Client: What surface does the binder cover on this tail fiber assembly protein from Enterobacterales?

Consultant: It lies along an exposed target strand and reaches the neighboring loops and helices. Nothing here has been made or measured; all structures and outcomes are computed.

Client: The target sequence, possibly a single domain, is: MKVIVYIENDNACVMSIAPGIDMSIEDIAARDVPEGCEWVVVDTKSLPSNKLQETWAIVDGTVVVDSAKMNAHLIAQAENKKAELLALFWSSTANWRLDMQLDDISDKDKENLKSWILWRKNVETVDTSSASEKNPAIFPEAPAD

The starting design, a 63-residue minibinder, is: GSIDVETVDEDGTIYVLQMRVVEDNPKYVHISLQDEDGNINIFYSPNKGLSPEEYVELYLKLV

Co-folded model of the target and the binder:
């Protein structure tokens, strides 16, 4: 299936054409792509993953993943992952933290809480701003059980 | 006018939907979806007189 891809204000836009339209896809692009935007008509089979659409650029009449945009995507993804793991710490340890405050915690639960606190500290030290294709952000695995 | 409708695909991605009649060619409409990252997907469709939600159901049944 053919689609129009164009870049507007650094955003990748994909225009899909419904069946039964009495115009060529090139005529639609010439009329409806905003003035001054670079565009291409491509087969959807040639597109990079649509989960990476924010990273797309047009190079030599093709749609590719731009390295700088990919690195920005990886930084944002790492930031989201870090926030998710820190939330997991608070949700997973809530009852153990209460039991500790009440001096009513088993030795087993106390050791579990200590493992999770160490893990949380390791998660906090991960530098998400340096994430890239060559140096992805790596997060420690949460404690087992 | 244009009406913004939030919708969610099966991945949990939130979209803002806008619909407008194509300028100078009212036989057609644009159905635009913008995700949280600012990526825009546009469906160039015959004007079927549908609501924005009905166009979403027609074109965005993802499997």
């Amino acid at each position: 299936m053919k689609v129009i891809v164009y870049i507007e204000n650094d955003n990748a836009c994909v225009m899909s054409i419904a069946p039964g339209i009495d115009m060529s896809i090139e005529d639609i692009a010439a009329r409806d792509v905003p003035e001054g935007c670079e565009w291409v008509v491509v087969d959807t089979k040639s597109l990079p993953s649509n989960k990476l659409q924010e990273t797309w650029a047009i190079v030599d009449g093709t749609v590719v993943v731009d390295s700088a945009k990919m690195n920005a995507h990886l930084i944002a993804q790492a930031e989201n992952k870090k926030a998710e793991l820190l939330a997991l710490f608070w949700s997973s340890t809530a009852n153990w933290r209460l039991d500790m405050q009440l001096d009513d915690i088993s030795d087993k639960d106390k050791e579990n809480l200590k493992s999770w606190i160490l893990w949380r500290k390791n998660v906090e030290t991960v530098d998400t701003s340096s994430a890239s294709e060559k140096n992805p952000a790596i997060f420690p695995e949460a404690p087992a059980d | 006018g244009s009406i913004d409708v939030e919708t969610v695909d099966e991945d949990g991605t939130i979209y803002v939907l806008q619909m407008r009649v194509v300028e100078d060619n009212p036989k057609y409409v644009h159905i635009s979806l913008q995700d949280e990252d600012g990526n825009i997907n546009i469906f160039y469709s015959p004007n079927k007189g549908l609501s924005p939600e009905e166009y979403v159901e027609l074109y965005l049944k993802l499997v």

What happens in a mutant that combines N41D and Y59K?

Consultant: N41, on the binder's fourth strand, only grazes target V14 and Q53, while Y59, on its helix, rests against target A18. The pair is disfavored by the calculation. No reliable binding arrangement emerges, and this mutant alone cannot tell us which swap is responsible.

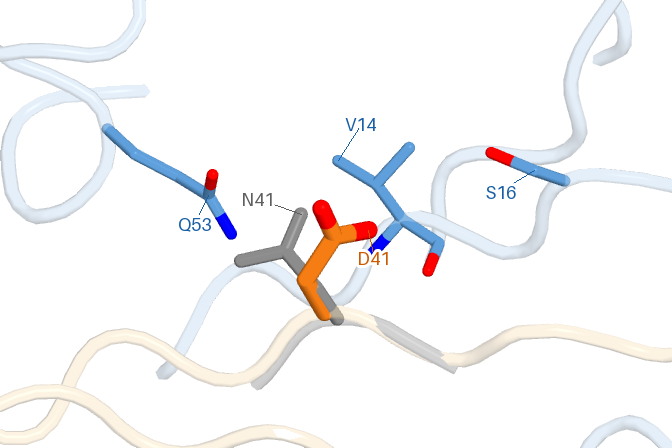
N41D is shown near target V14, S16 and Q53, with the old side chain gray, the new one orange and target residues blue. Only one of the repeated predictions is pictured each time, with dashes for its possible hydrogen bonds; the text counts only contacts that most of the models share.

Client: And N41D by itself?

Consultant: This changes only that light contact with target V14 and Q53. It is a predicted loss too, again without a dependable pose. A negative charge may be poorly accommodated beside the nonpolar valine. The starting design remains the current lead.

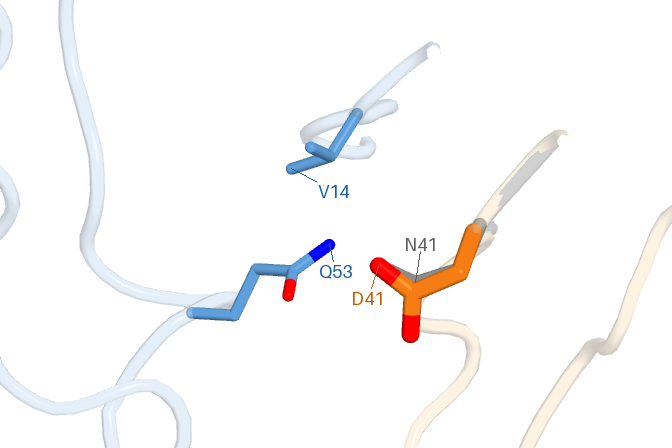
N41D is shown with target V14 and Q53.

Client: What about Y44L?

Consultant: Y44, on the fourth strand, touches target M15, I17, I21, I28 and D32. It hydrogen-bonds to D32 and pairs its backbone with target S16 and A18. The score is essentially unchanged, so the lead stays. Leucine keeps the backbone pairing and the isoleucine contacts but gives up M15 and D32, while binder H30 gains a hydrogen bond to D32. Filling the nonpolar patch may be enough.

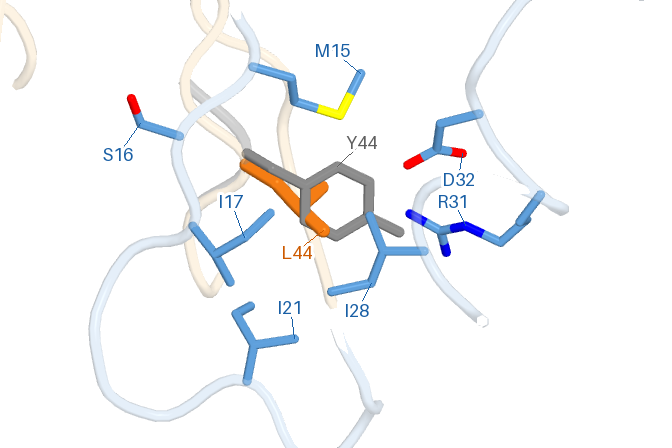
Y44L is shown among target M15, I17, I21, I28 and D32.

Client: How does S45T fare next door?

Consultant: S45 just brushes target A18 and I21. The calculation is indifferent, and the swap is not kept. Threonine makes the same faint contacts, while binder P46 and Y59 lose touch with target I21 and A18, respectively. Those peripheral contacts appear dispensable.

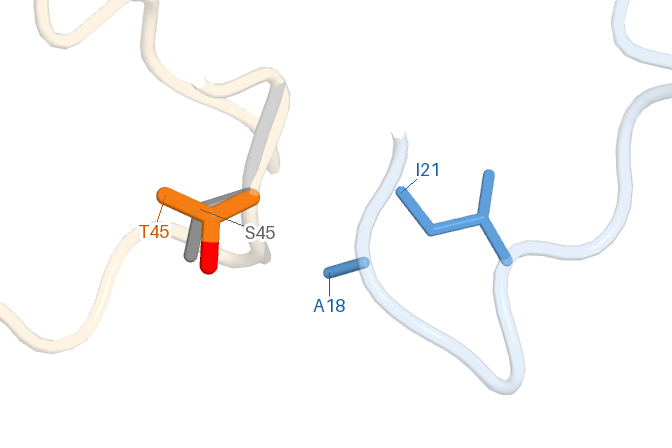
S45T is shown beside target A18 and I21.

Client: Suppose I42V and F43W go in together.

Consultant: Both sit in the fourth strand. I42 contacts target Y6 and M15 and forms backbone hydrogen bonds with target V14 and S16; F43 lies against S16. There is no clear predicted gain or loss, so neither is adopted. Valine keeps everything except Y6, and tryptophan still meets S16. Binder N39 shifts its hydrogen bond from the backbone of target E54 to that of Q53. The preserved strand pairing probably matters most.

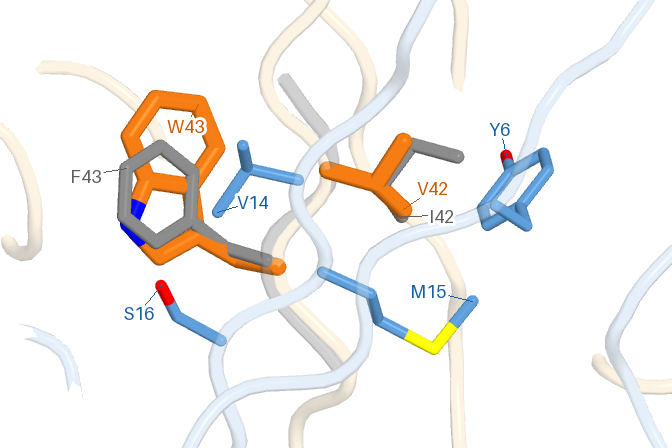
I42V and F43W are shown with target Y6, V14, M15 and S16.

Client: What does I42L do?

Consultant: It rearranges the side chain that meets target Y6 and M15 without changing its size. This mutant is far inferior by the score, and its placement on the target becomes uncertain. Isoleucine and valine both branch at the beta carbon, which suits a strand. Leucine branches farther out, and may support the pairing or fit the space less well.

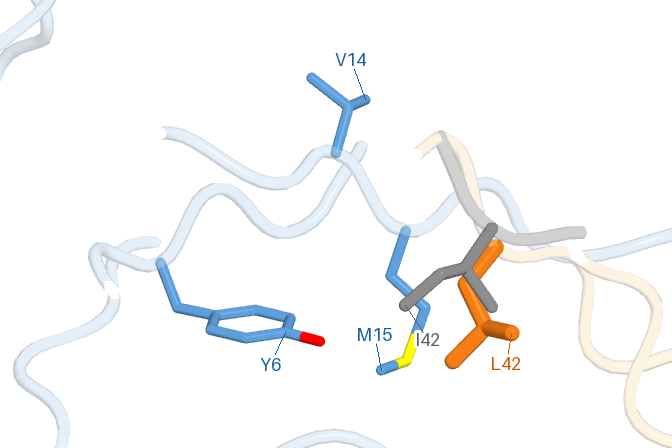
I42L is shown with target Y6, V14 and M15.

Client: And Y44N?

Consultant: That replaces the ring lying among target M15, I17, I21 and I28 and bonding to D32. The calculation strongly disfavors it and finds no convincing complex. Since leucine is tolerated, the likely problem is that a short, polar amide cannot cover this hydrophobic patch.

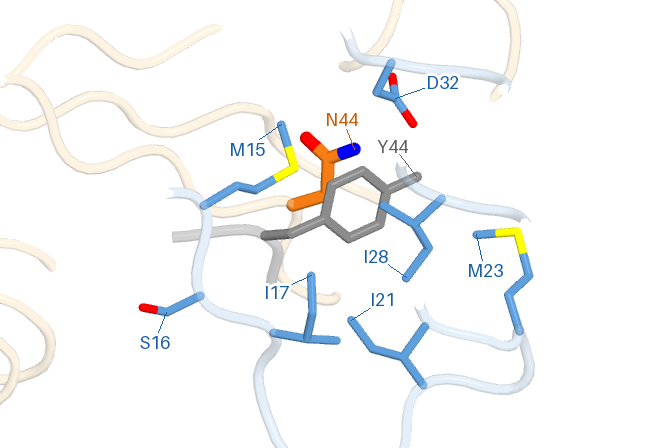
Y44N, overlaid on the earlier design's pose, is shown with target M15, I17, I21, I28 and D32.

Client: How about I42F?

Consultant: A ring takes the place of the isoleucine against target Y6 and M15. The result is a large predicted loss, with no trustworthy docking. Phenylalanine is bulkier and lacks the beta branch, so hydrophobicity alone seems insufficient here.

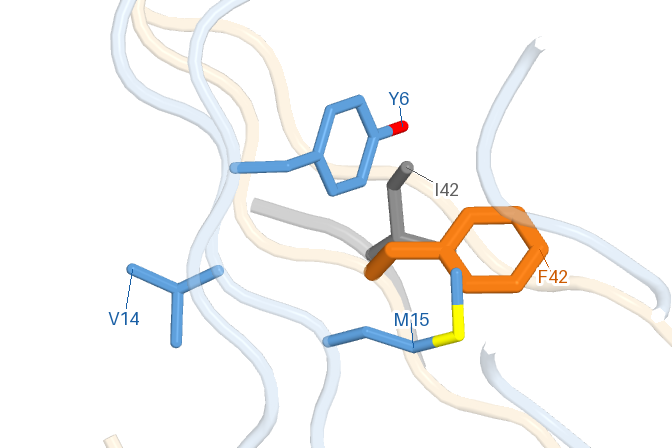
I42F is shown near target Y6, V14 and M15.

Client: What if Y44Q is paired with P46S?

Consultant: Y44 covers the target's nonpolar patch, and P46, in the loop after the strand, leans on target I21. By the score, the combination is much inferior. The model cannot settle on a pose. A polar residue at 44 is a plausible cause, given the asparagine result, but the proline swap could contribute.

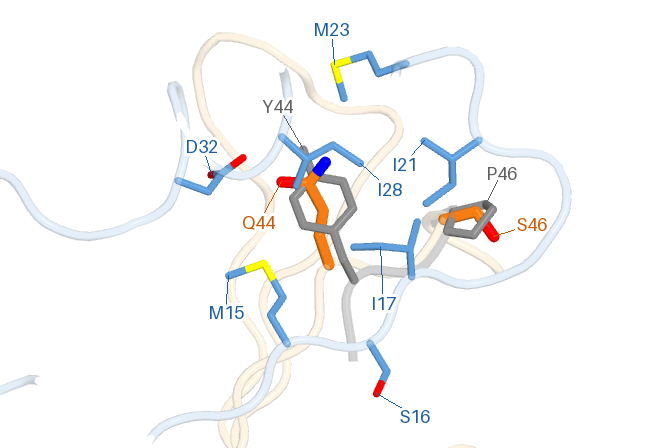
Y44Q and P46S, overlaid on the earlier design's pose, are shown with target M15, I17, I21 and I28.

Client: Does Y44R behave differently?

Consultant: The tyrosine it replaces bonds to the acidic target D32 and also touches the nearby isoleucines. Arginine is heavily disfavored by the calculation, and no well-defined complex appears. Any attraction to D32 presumably fails to repay putting a charge among nonpolar side chains. The starting design is still the current lead.

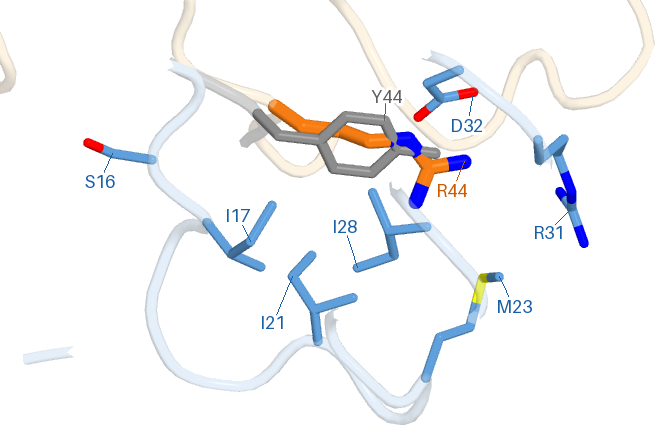
Y44R is shown with target I17, I21, I28, R31 and D32.

Client: What comes of H30R with I40N?

Consultant: H30, on the binder's third strand, touches target D32. I40, on the fourth, contacts target C13, and its backbone hydrogen-bonds to target A12, V14 and Q53. This mutant is a predicted gain and becomes the current lead.

R30 forms a salt bridge with D32, and N40 keeps all the old contacts except the A12 bond. Elsewhere, binder K27 and Y28 gain a salt bridge and a hydrogen bond, respectively, to target D22, and binder E23 bonds to target R31. Binder P46 and Y59 lose their contacts. Better charge pairing is a reasonable explanation, but neither swap can be credited separately.

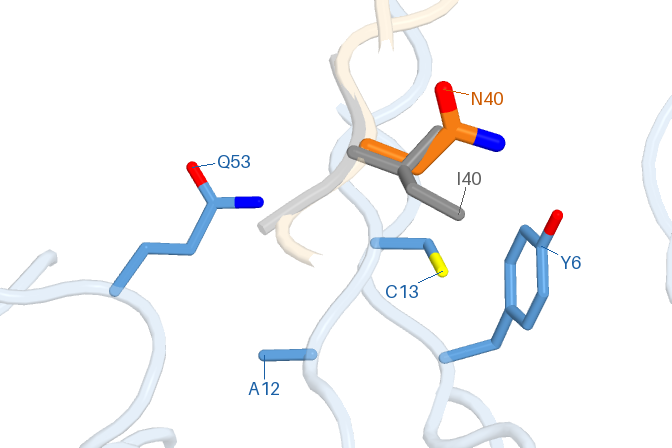
I40N is shown with target Y6, A12, C13 and Q53.

Client: On that lead, what does I42Q do?

Consultant: I42 still sits against target Y6 and M15. The mutant is inferior by the score and is set aside. Glutamine keeps the backbone pairing and the M15 contact, and hydrogen-bonds to Y6. Binder P46 and Y59 regain their contacts, while Y28 packs less against target D22. The new bond apparently cannot make up for losing a compact, beta-branched side chain.

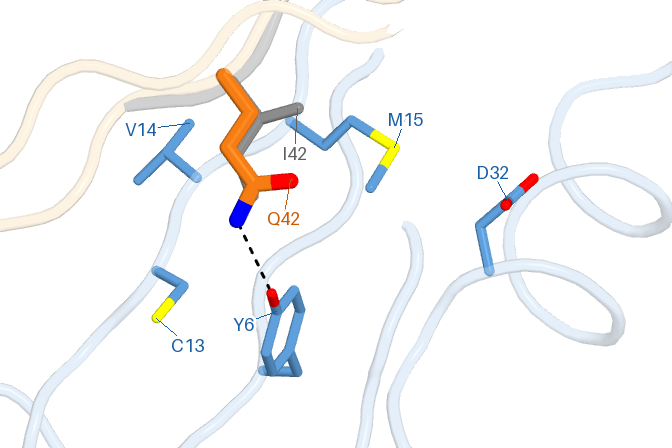
I42Q is shown with target Y6, C13, V14 and M15.

Client: And R20V?

Consultant: R20, on the binder's second strand, makes only slight contact with target D32. The calculation rates the two designs about level, so arginine stays. Valine has no persistent target contact, suggesting this position contributes little.

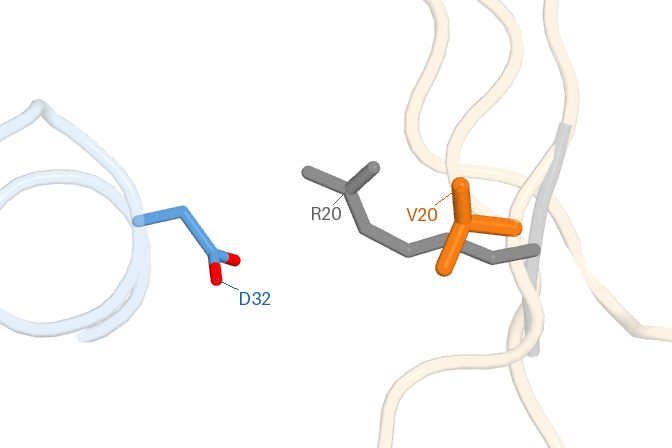
R20V is shown near target D32.

Client: What does Y44N do in this background?

Consultant: Here Y44 touches target M15, I17, I28 and D32, keeping its hydrogen bonds. Once more the predicted loss is large, and the pose is unreliable. The lead's added polar contacts seem unable to compensate for leaving the hydrophobic patch poorly covered.

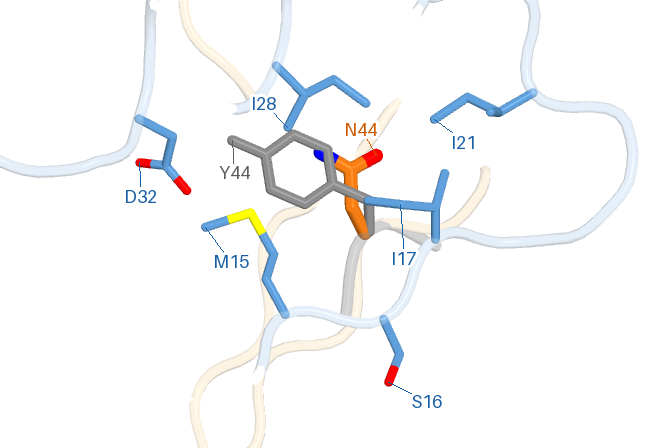
Y44N, overlaid on the earlier design's pose, is shown with target M15, I17, I28 and D32.

Client: How does Y28H fare together with G38L?

Consultant: Y28, on the third strand, lies against target I21, D22 and M23, hydrogen-bonding to D22. G38, at the start of the fourth strand, skims target N11. The pair is sharply disfavored by the calculation, with no credible binding geometry. Histidine may be too polar for I21, or leucine may strain a backbone that needs glycine; the effects cannot be separated.

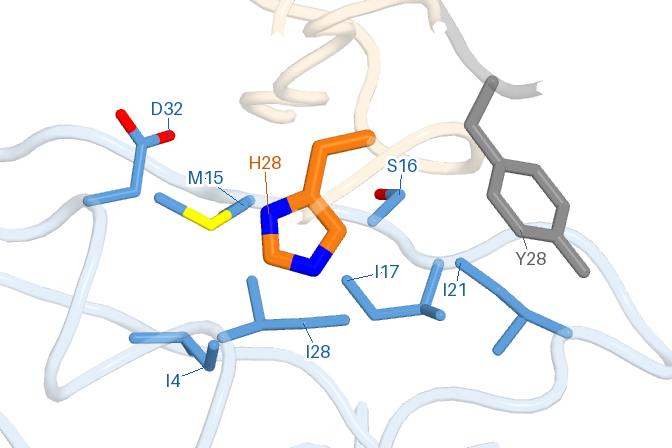
Y28H, overlaid on the earlier design's pose, is shown with target M15, I17, I21 and I28.

Client: What about Y28F?

Consultant: It removes just the hydroxyl from the ring that meets target I21, D22 and M23. This mutant is superior by the score and takes over as the current lead. F28 retains only the I21 contact, and binder E23 loses its backbone hydrogen bond to target R31. The contacts do not explain the improvement, though a less polar ring may suit I21.

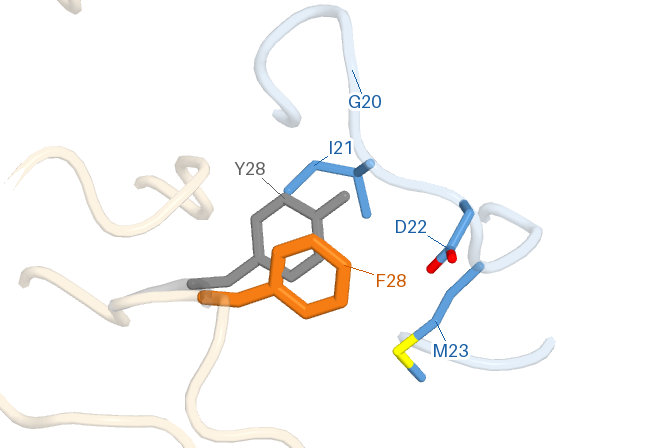
Y28F is shown with target G20, I21, D22 and M23.

Client: And N41F?

Consultant: In the current lead, N41 has only a glancing contact with target V14. The calculation favors the swap, and it is carried forward. F41 packs against V14, binder F28 now reaches target R31, and binder E23 forms a salt bridge with R31, though it also nears the like-charged target D32. Binder R20 loses a salt bridge to D32, R30 packs less closely there, and I42 leaves target Y6. Covering the valine with a nonpolar ring probably helps, consistent with the aspartate result.

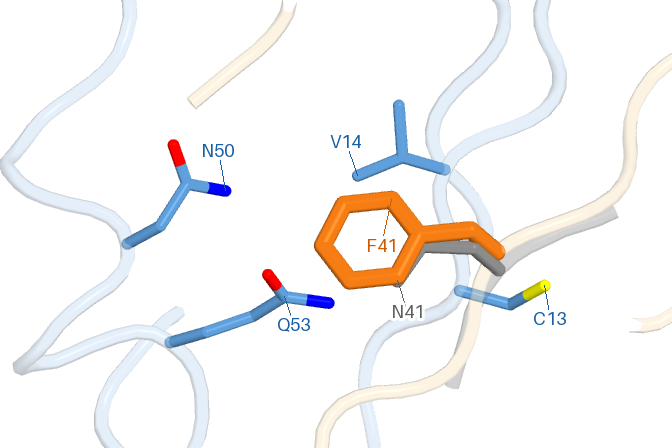
N41F is shown with target C13, V14, N50 and Q53.

Client: Which design is best overall?

Consultant: The one carrying Y28F, H30R, I40N and N41F. It is a large predicted gain over the start, with a confidently modelled interface. Its sequence is: GSIDVETVDEDGTIYVLQMRVVEDNPKFVRISLQDEDGNNFIFYSPNKGLSPEEYVELYLKLV

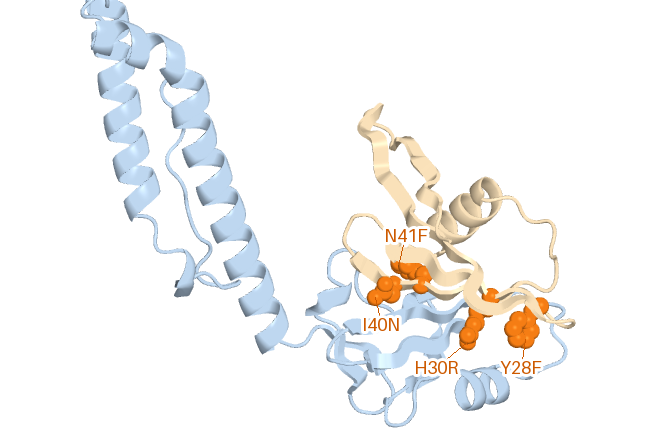
The final complex shows the target in pale blue, the binder in pale orange and the side chains that differ from the start as orange spheres.

Client: So what does this target want from a binder?

Consultant: The predictions favor a strand whose positions 40, 42 and 44 pair backbone to backbone with target V14, S16 and A18. Along it, they favor phenylalanine at 41 over target V14, and a compact, beta-branched residue at 42 against target M15: isoleucine, or valine as seen alongside F43W. Position 44 calls for a sizable hydrophobic side chain, tyrosine or leucine, against target I17 and I28.

Beside that strand, they favor phenylalanine at 28 near target I21. Arginine at 30, bridging to target D32, is favored together with asparagine at 40, though their separate worth is unknown.

The swaps to avoid are aspartate at 41, leucine, phenylalanine or glutamine at 42, and asparagine, arginine or probably glutamine at 44. At this modelled interface, an added polar contact seems a poor substitute for a well-fitting nonpolar side chain.